# A minibinder for bacterial ribulose-phosphate 3-epimerase

The target is bacterial ribulose-phosphate 3-epimerase.

Target sequence: MKSVLIAPSLLSCDFSEIASEIKQIELAGAEWLHLDIMDGHFVPNITFGAPVVQKIRPRTKLILDAHLMVDHPAKWIEDFANAGVDRLTAHVESDDVGDCLDKIKALGMKPGITARPATNISEVIKYCDRVDLVLVMTVNPGFGGQKFMADQVQKIQELDKIRRQRKLNFLIEVDGGINDQTARICVDAGADVLVAGNYIFSGDYSQRISALKGT

Starting binder: SFEAMSTEELKRLLAEKEAEYERLKRSGGSAADEARAKELKIAIIAIRNILRRRALEAGEPPRF

Predicted structure:
């Protein structure tokens, strides 16, 4: 069985206990920490920014995996780099996404790209040789509690085919409606990293992370 | 690029750039000094991020 990395979504934890929550996730066997950055304009929610990430950075050895859902993302990239983000994913729907990817890389982070579910995967494929990760959204960004969109699985399969054909090494990450069943669907399709929020934080962290890994 | 440099080279380069940045922040004020300080800040951030990631991948204590 293919090994998969687990990136718990910080947004689903108890924010009054962030330090303890991160420690529990790390001890439970997670490898990444997924950071959903929302500005209320690009998506209809406001979450948190670089000052919070800067406080988190020294408290964990997890890979900090930020998903930047903001208007004009180029304005913010340096702040997240300075905060100690390891991977920064930008949306193809953003103006000047190519320049954003260049800036992310120049600041020592691993660039990633994603798109909204309604955006054709061909728009993302244009950049797949310029990134270290492609994130496939299986829910609409900015809303909690959505069901997994099974029709997005073909994007995972197509990206996996393209990276084999072009001999590219980008990781395929999936976010939205991930549980022990949908995890297997995504891994079988080619996913390397699974983002899960409520599934992990609503149960025993270790048991839920082990179930996502298939161990 | 910094990614192509060895960890040892990056550590030396970081120390040099940090020292120059600190000197400029104390005594600089010209437009040229401000431009250089900005260039140094960007490089310092990039080198720190690369070094941290390499330490984490090697199972070593990272510098934050």
């Amino acid at each position: 069985m293919k090994s998969v990395l687990i990136a718990p979504s910080l947004l689903s934890c108890d924010f009054s206990e962030i330090a303890s929550e991160i420690k529990q996730i790390e001890l439970a066997g997670a490898e990444w920490l997924h950071l959903d950055i929302m500005d209320g304009h690009f998506v209809p929610n406001i979450t948190f920014g670089a000052p919070v990430v800067q406080k988190i950075r020294p408290r964990t050895k997890l890979i900090l995996d930020a998903h930047l859902m903001v208007d004009h993302p180029a304005k913010w990239i340096e702040d997240f780099a300075n905060a100690g983000v390891d991977r920064l994913t930008a949306h193809v729907e953003s103006d000047d996404v190519g320049d954003c990817l260049d800036k992310i890389k120049a600041l020592g982070m691993k660039p990633g790209i994603t798109a909204r579910p309604a955006t054709n995967i061909s728009e993302v494929i244009k950049y797949c040789d310029r990134v270290d990760l492609v994130l496939v959204m299986t829910v609409n960004p900015g809303f909690g509690g959505q069901k997994f969109m099974a029709d997005q699985v073909q994007k995972i399969q197509e990206l996996d085919k393209i990276r084999r054909q072009r001999k590219l090494n980008f990781l395929i990450e999936v976010d939205g409606g991930i549980n022990d069943q949908t995890a297997r669907i995504c891994v079988d399709a080619g996913a390397d990293v699974l983002v899960a929020g409520n599934y992990i934080f609503s149960g025993d962290y270790s048991q839920r992370i082990s179930a996502l890994k298939g161990t | 690029s910094f990614e192509a440099m060895s960890t040892e080279e990056l550590k030396r380069l970081l120390a040099e750039k940090e020292a120059e940045y600190e000197r400029l922040k104390r005594s600089g004020g010209s437009a040229a000094d401000e431009a250089r300080a900005k260039e140094l800040k960007i490089a310092i951030i990039a080198i720190r991020n690369i070094l941290r990631r390499r330490a984490l991948e090697a199972g070593e204590p990272p510098r934050f």

Every structure and binding outcome you will meet here is computed, and none is measured.

## The second helix

We begin with asparagine in place of the binder's Lys41, tyrosine in place of Ile42 and alanine in place of Arg52. Lys41 forms a salt bridge with target Glu78, and Ile42 grazes Glu78 and Leu107. Arg52 lies against target Arg57 despite their like charges, hydrogen-bonds to the backbone of Gly84 and Val85, and pairs with Asp86. Predicted binding is far weaker, with no reliable placement of the binder. Removing its positive partners for Glu78 and Asp86 is a plausible cause.

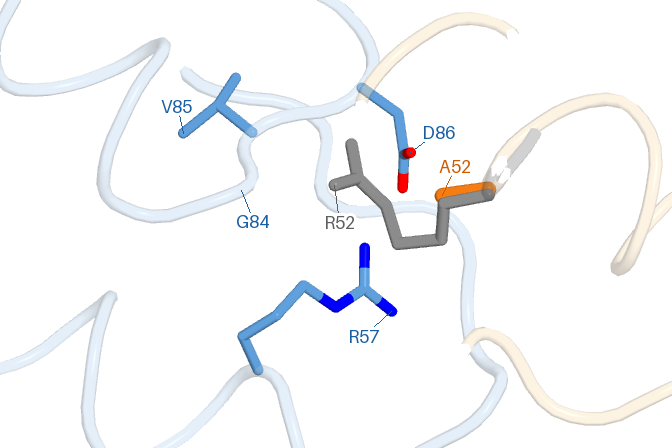
Alanine in place of Arg52, overlaid on the earlier pose by target Arg57, Gly84, Val85 and Asp86, with the old side chain gray, the new orange and the target blue. Throughout, dashed lines are the polar contacts of just the one model drawn; only those that persist from model to model count as bonds in the text.

Next come phenylalanine in place of Ile42, leucine in place of Ala46 and serine in place of Arg53. Ala46 rests on target Leu107, while Arg53 hydrogen-bonds to the Gly108 backbone and lies against Lys110. This mutant badly underperforms in silico and finds no convincing pose. The larger side chains may crowd Leu107.

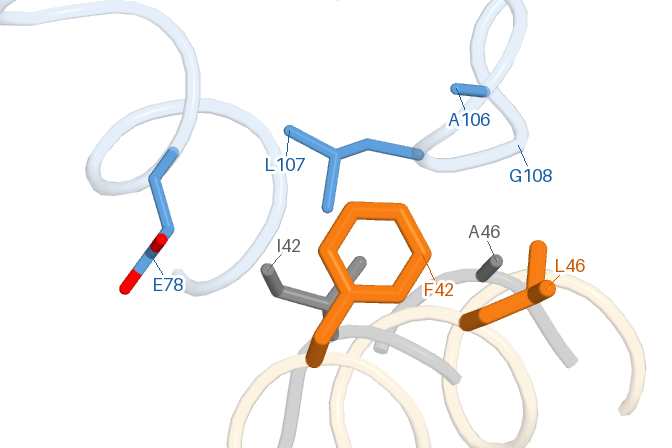
Leucine in place of Ala46 and phenylalanine in place of Ile42, near target Glu78 and Leu107.

Now take isoleucine in place of Ala46, leucine in place of Arg52 and tyrosine in place of Phe64, which sits in the binder's tail against target Arg57 and Pro58. The modelled interaction gets much weaker, and the binder shifts. Ile46 reaches Leu107 and Gly108, Leu52 keeps only Arg57, and Tyr64 just brushes Arg59. Binder Arg53 takes over the pairing with Asp86, but Asn49 loses its hydrogen bond to the Leu107 backbone. A substitute salt bridge apparently cannot make up for the lost backbone bonds.

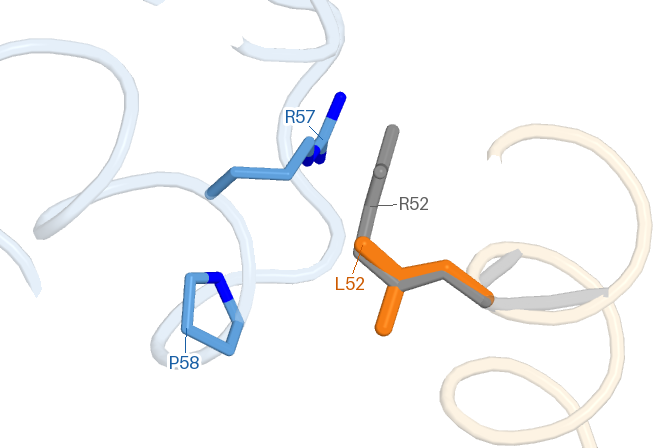
Leucine in place of Arg52 near target Arg57 and Pro58, with the old binder overlaid on the new pose.

What about glutamate in place of Lys41, leucine in place of Ala46 and aspartate in place of Asn49? That asparagine hydrogen-bonds to the backbone of target Ala81 and Leu107. Predicted affinity decreases sharply, leaving no trustworthy pose. Aspartate cannot donate hydrogen bonds as an amide does, and Glu41 would face the like-charged Glu78, so either may contribute.

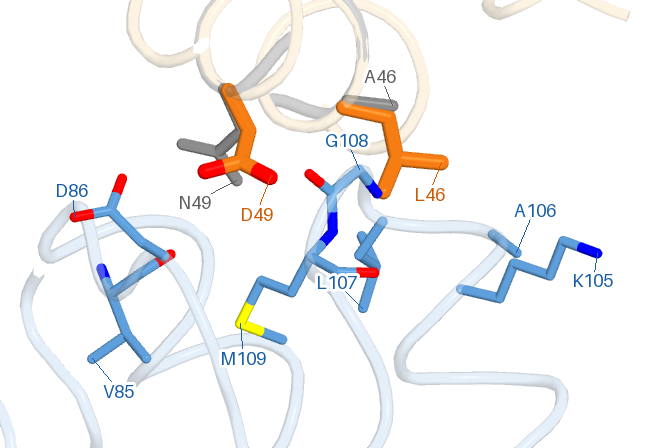
Aspartate in place of Asn49 and leucine in place of Ala46, overlaid on the earlier pose along target Lys105 to Met109.

## The first helix and the Asp86 patch

On the binder's first helix we put serine in place of Thr7, histidine in place of Lys17 and glutamine in place of Ser27, none of which keeps contact with the target. The set is predicted to be neutral. The new residues also stay clear of the target, which probably explains it. The starting design remains the running best.

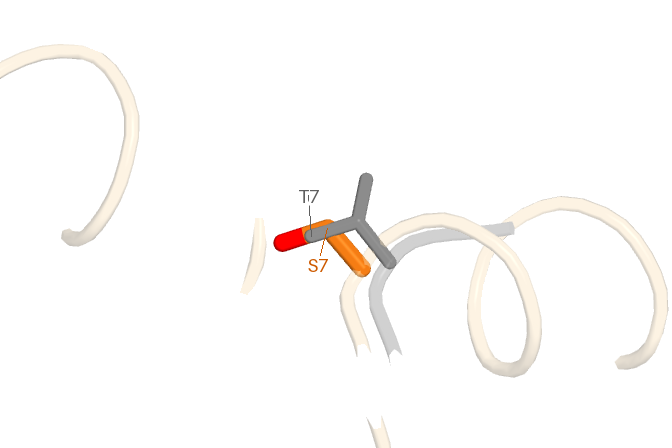
Serine in place of Thr7, with no target residue near enough to draw.

Back at the partners of target Glu78 and Asp86, we try histidine in place of Lys41 and lysine in place of Arg52. Predicted binding is much weaker, and no dependable complex emerges. Lysine keeps the charge but lacks arginine's broad fan of hydrogen-bond donors, so charge alone may not suffice, though His41 could also be responsible.

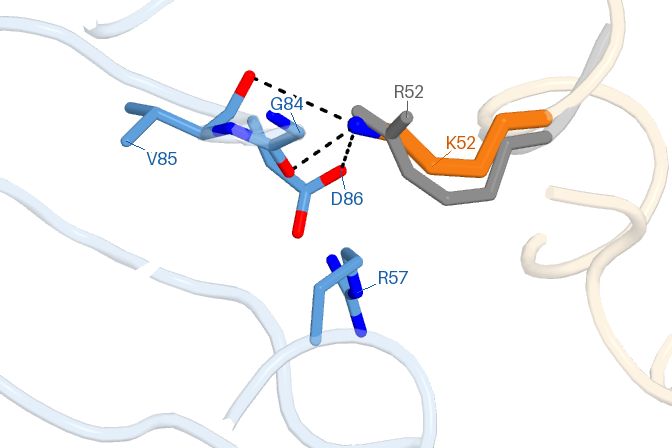
Lysine in place of Arg52, beside target Arg57, Gly84, Val85 and Asp86.

The next mutant has glutamate in place of Lys41, methionine in place of Ile42 and phenylalanine in place of Leu56, which leans on target Lys61. It is predicted to be strongly deleterious, with no settled pose. Repulsion from Glu78 is again a candidate.

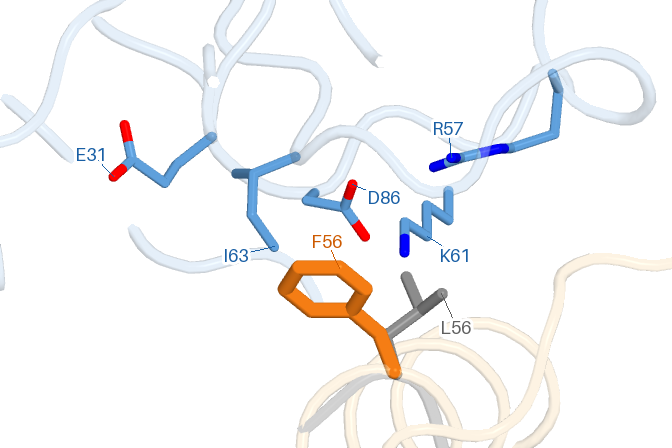
Phenylalanine in place of Leu56, near target Lys61, Ile63 and Asp86.

Binder Ile45 nestles against target Ala81, Asn82 and Leu107. We put methionine in place of Ile45, phenylalanine in place of Arg52 and tyrosine in place of Phe64. The modelled interaction gets far weaker, and the binder's position becomes uncertain. A phenyl ring offers neither arginine's charge nor its hydrogen bonds, which may be enough to explain this.

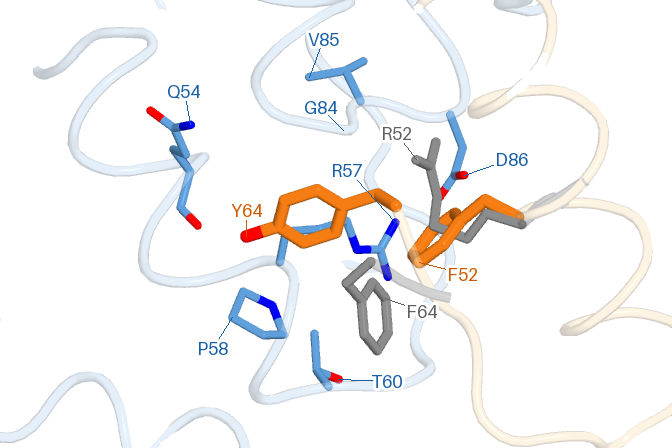
Phenylalanine in place of Arg52 and tyrosine in place of Phe64, overlaid on the earlier pose near target Arg57, Pro58 and Asp86.

## The tail and the second helix

Consider glutamine in place of Arg53, which sits by the like-charged target Lys110, and tryptophan in place of Pro61, which has no lasting target contact. This mutant outperforms the starting design in silico. Gln53 keeps the Gly108 backbone bond, and Trp61 settles on target Thr60 and Lys61. Binder Glu57 gains a salt bridge with Lys110, while Phe64 leaves target Arg57. Relieved repulsion and added packing could both help. We carry both substitutions forward as the running best.

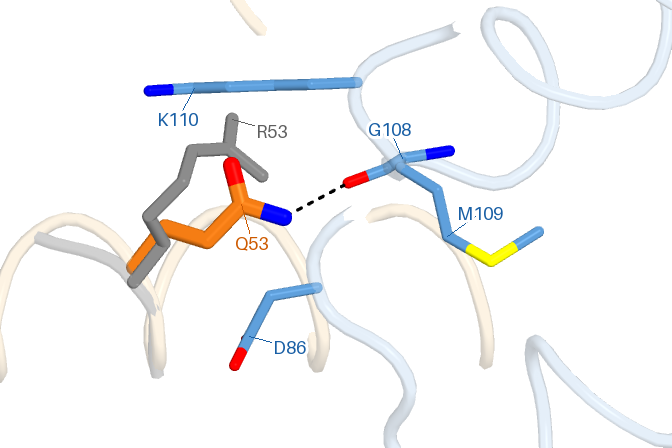
Glutamine in place of Arg53, near target Asp86, Gly108, Met109 and Lys110.

On that background come phenylalanine in place of Lys41 and histidine in place of Arg52, the positions facing target Glu78 and Asp86. Predicted affinity decreases steeply, and no pose is credible. Histidine, short and mostly uncharged, probably cannot reproduce arginine's bonds.

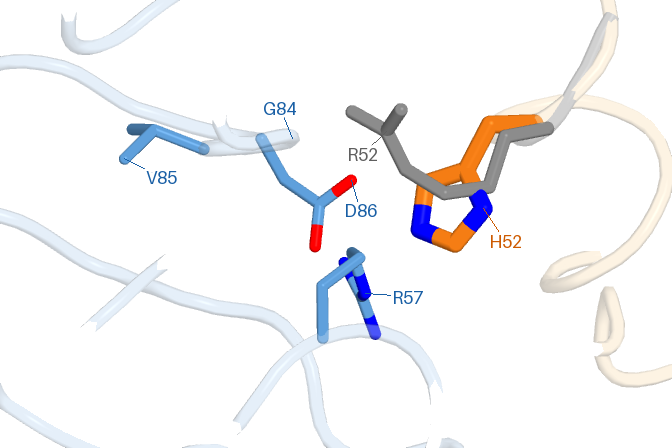
Histidine in place of Arg52, overlaid on the earlier pose by target Arg57, Gly84, Val85 and Asp86.

Then we try isoleucine in place of Arg52, glutamine in place of Leu56 and alanine in place of Trp61, the latter two being neighbours of target Lys61. The mutant underperforms the running best in silico by a wide margin, without a reliable pose. It likely gives up polar anchoring and nonpolar packing together.

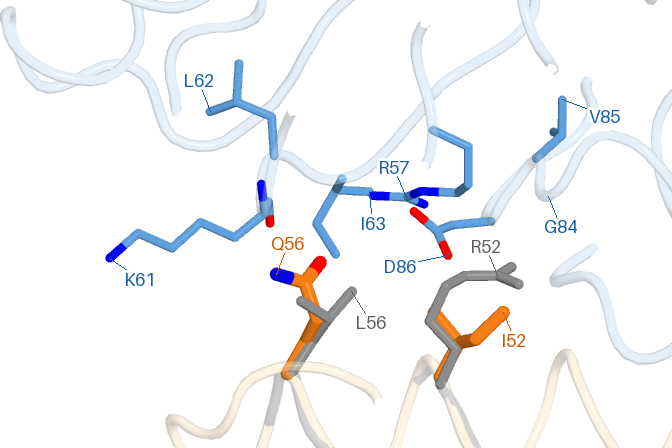
Isoleucine in place of Arg52 and glutamine in place of Leu56, overlaid on the earlier pose near target Arg57, Lys61 and Asp86.

Now phenylalanine goes in place of Ile45, over target Ala81 and Asn82, and histidine in place of Gln53, which bonds to Gly108. The pair is predicted to be highly deleterious, and the binder has no clear resting place. Either ring may fit poorly, and we cannot separate their effects.

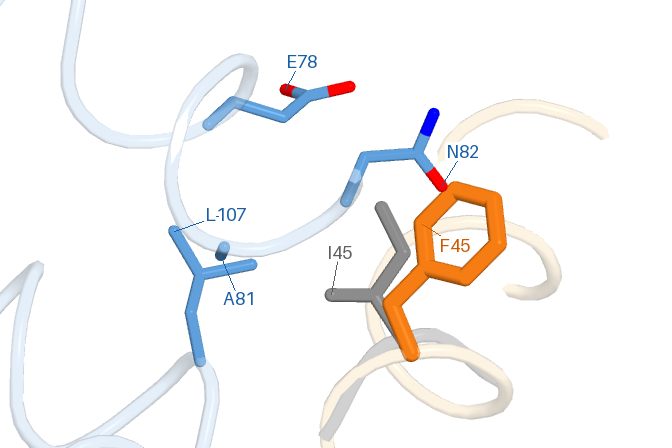
Phenylalanine in place of Ile45, overlaid on the earlier pose near target Glu78, Ala81, Asn82 and Leu107.

## The N-terminus and the Leu107 patch

Binder Glu3 only grazes target Lys105. We put tryptophan in place of Glu3 and tyrosine in place of the non-contacting Ser27. Predicted binding is essentially unchanged. Trp3 hydrogen-bonds to the Lys105 backbone and spreads over Lys105, Gly108, Met109 and Lys110, while Tyr27 stays away. However, binder Lys41 loses Glu78 and Ile45 loses Leu107, so gains and losses may cancel. Neither substitution is kept.

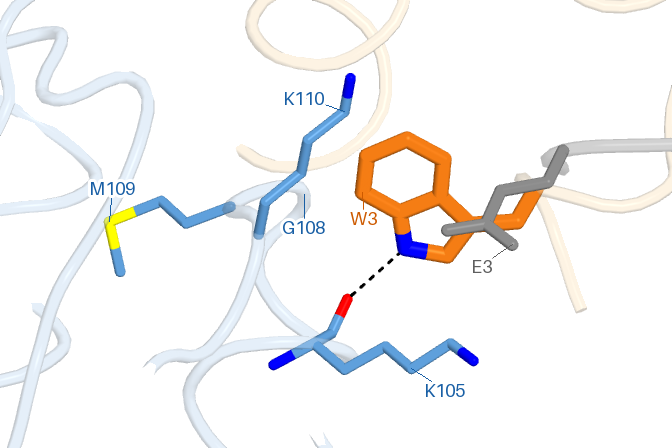
Tryptophan in place of Glu3, beside target Lys105, Gly108, Met109 and Lys110.

Tryptophan in place of Glu3 appears again, now with leucine in place of Ile42 and lysine in place of Arg48. Ile42 currently rests on target Leu107, and Arg48 has no stable contact. Predicted affinity increases. Trp3 makes the same contacts, with the same losses at Lys41 and Ile45, but Leu42 touches Glu78 as well as Leu107. That added packing may tip the balance, though no mutant isolates it, and Lys48 stays off the target. All three substitutions join the running best.

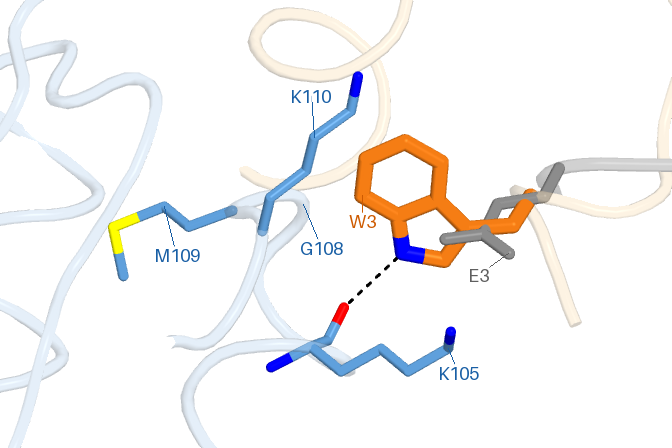
Tryptophan in place of Glu3 in this mutant, with target Lys105, Gly108, Met109 and Lys110.

## The flanks and centre of the interface

Next are tyrosine in place of Lys38, glutamine in place of Arg54 and histidine in place of Leu56. Of these, only Leu56 holds a contact, with target Lys61 and Ile63. The modelled interaction stays about the same. Tyr38 hydrogen-bonds to Glu78, binder Lys41 regains its salt bridge, and His56 bonds to the Lys61 backbone while still touching Ile63. The contacts do not explain why this brings no gain, and the running best stands.

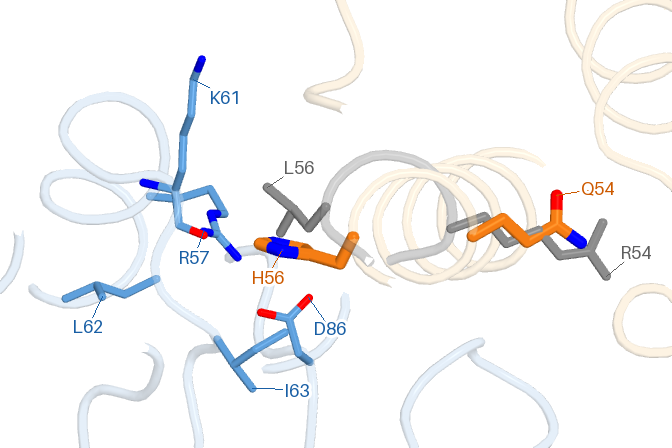
Histidine in place of Leu56 and glutamine in place of Arg54, near target Lys61, Ile63 and Asp86.

Suppose we put leucine in place of Ala46, against target Leu107, and alanine in place of Leu56, against Lys61 and Ile63. Predicted binding is far weaker, and the pose moves. Leu46 still touches Leu107, but Ala56 reaches nothing and binder Trp3 loses Lys105 and Gly108. Extra bulk may wedge the helix away while the shortened side chain loosens its end.

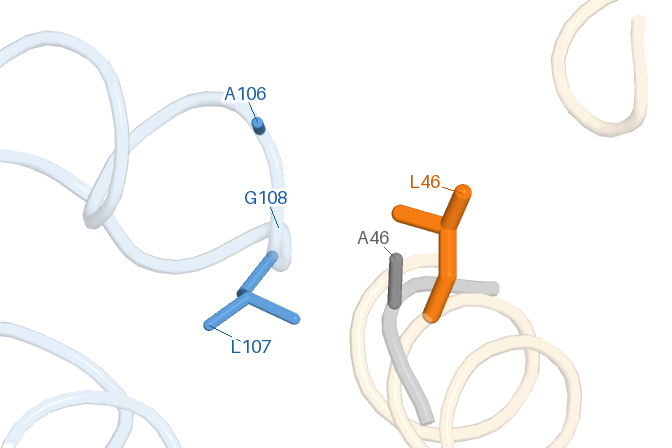
Leucine in place of Ala46, near target Ala106, Leu107 and Gly108.

We turn to aspartate in place of Glu8, tyrosine in place of Ser27 and glutamine in place of Arg54, all out of steady contact with the target. Predicted affinity decreases. The new residues make no contacts either, though binder Gln53 stops packing against Asp86. The cause is unclear; aspartate's poorer fit to helices is one possibility.

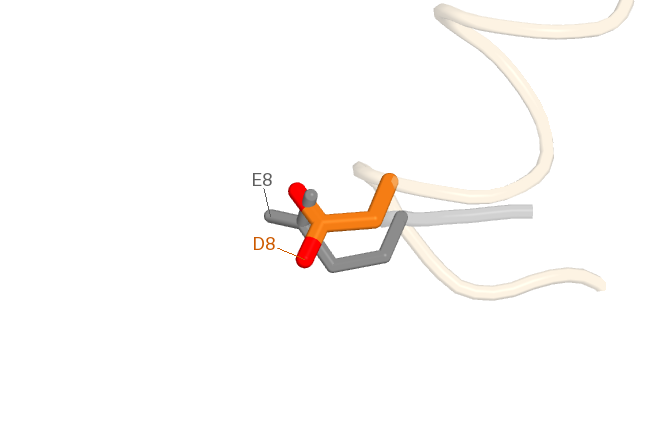
Aspartate in place of Glu8, too far from the target for any of its residues to appear.

Here is tryptophan in place of Ala46, on target Leu107, with phenylalanine in place of Arg52, the partner of Asp86. The mutant underperforms heavily in silico and yields no believable pose. Crowding and lost polar bonds probably both count.

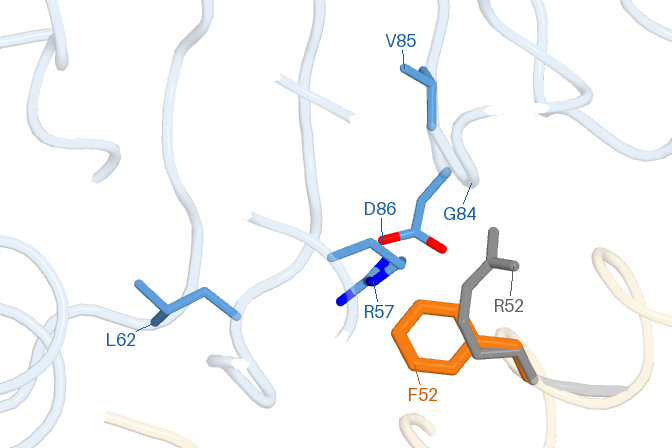
Phenylalanine in place of Arg52, overlaid on the earlier pose near target Arg57, Gly84, Val85 and Asp86.

## The whole interface

The best design overall carries Trp3, Leu42, Lys48, Gln53 and Trp61. Its predicted binding is stronger than the starting design's, and its interface is modelled with confidence.

Final binder: SFWAMSTEELKRLLAEKEAEYERLKRSGGSAADEARAKELKLAIIAIKNILRQRALEAGEWPRF

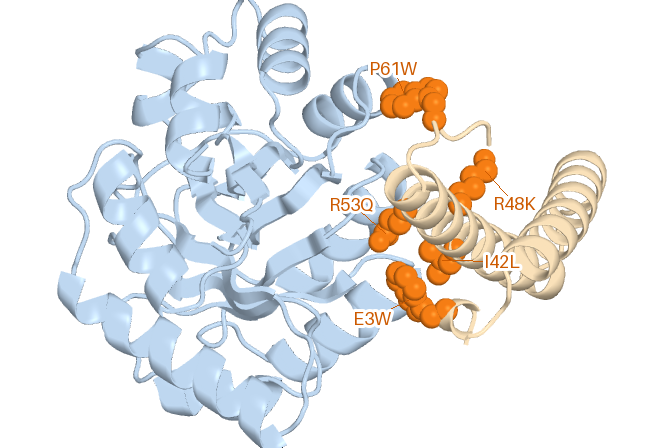
The final complex, with the target pale blue, the binder pale orange and the side chains that differ from the start as orange spheres.

So what does this target want? The predictions favor a helix that bonds to exposed target backbone: binder Asn49 to Ala81 and Leu107, Gln53 to Asp86 and Gly108, and Arg52 to Gly84 and Val85, with a salt bridge to Asp86. Around these they favor close nonpolar packing, with binder Leu42 and a small Ala46 on Leu107, Ile45 on Ala81 and Asn82, and Ile50 on Gly108.

At the edges, the favored design has binder Glu57 pairing with Lys110, Trp3 covering Lys105, Trp61 on target Thr60 and Lys61, and a side chain at position 56 long enough to reach Ile63.

The predictions argue against replacing binder Arg52, enlarging Ala46, or putting acids at positions 41 and 49, although these substitutions always came with others. Every mutant altering Lys41 also fares poorly, yet the best design does without its salt bridge. Above all, they favor preserving the central backbone bonds, since extra contacts at the rim do not by themselves ensure stronger predicted binding.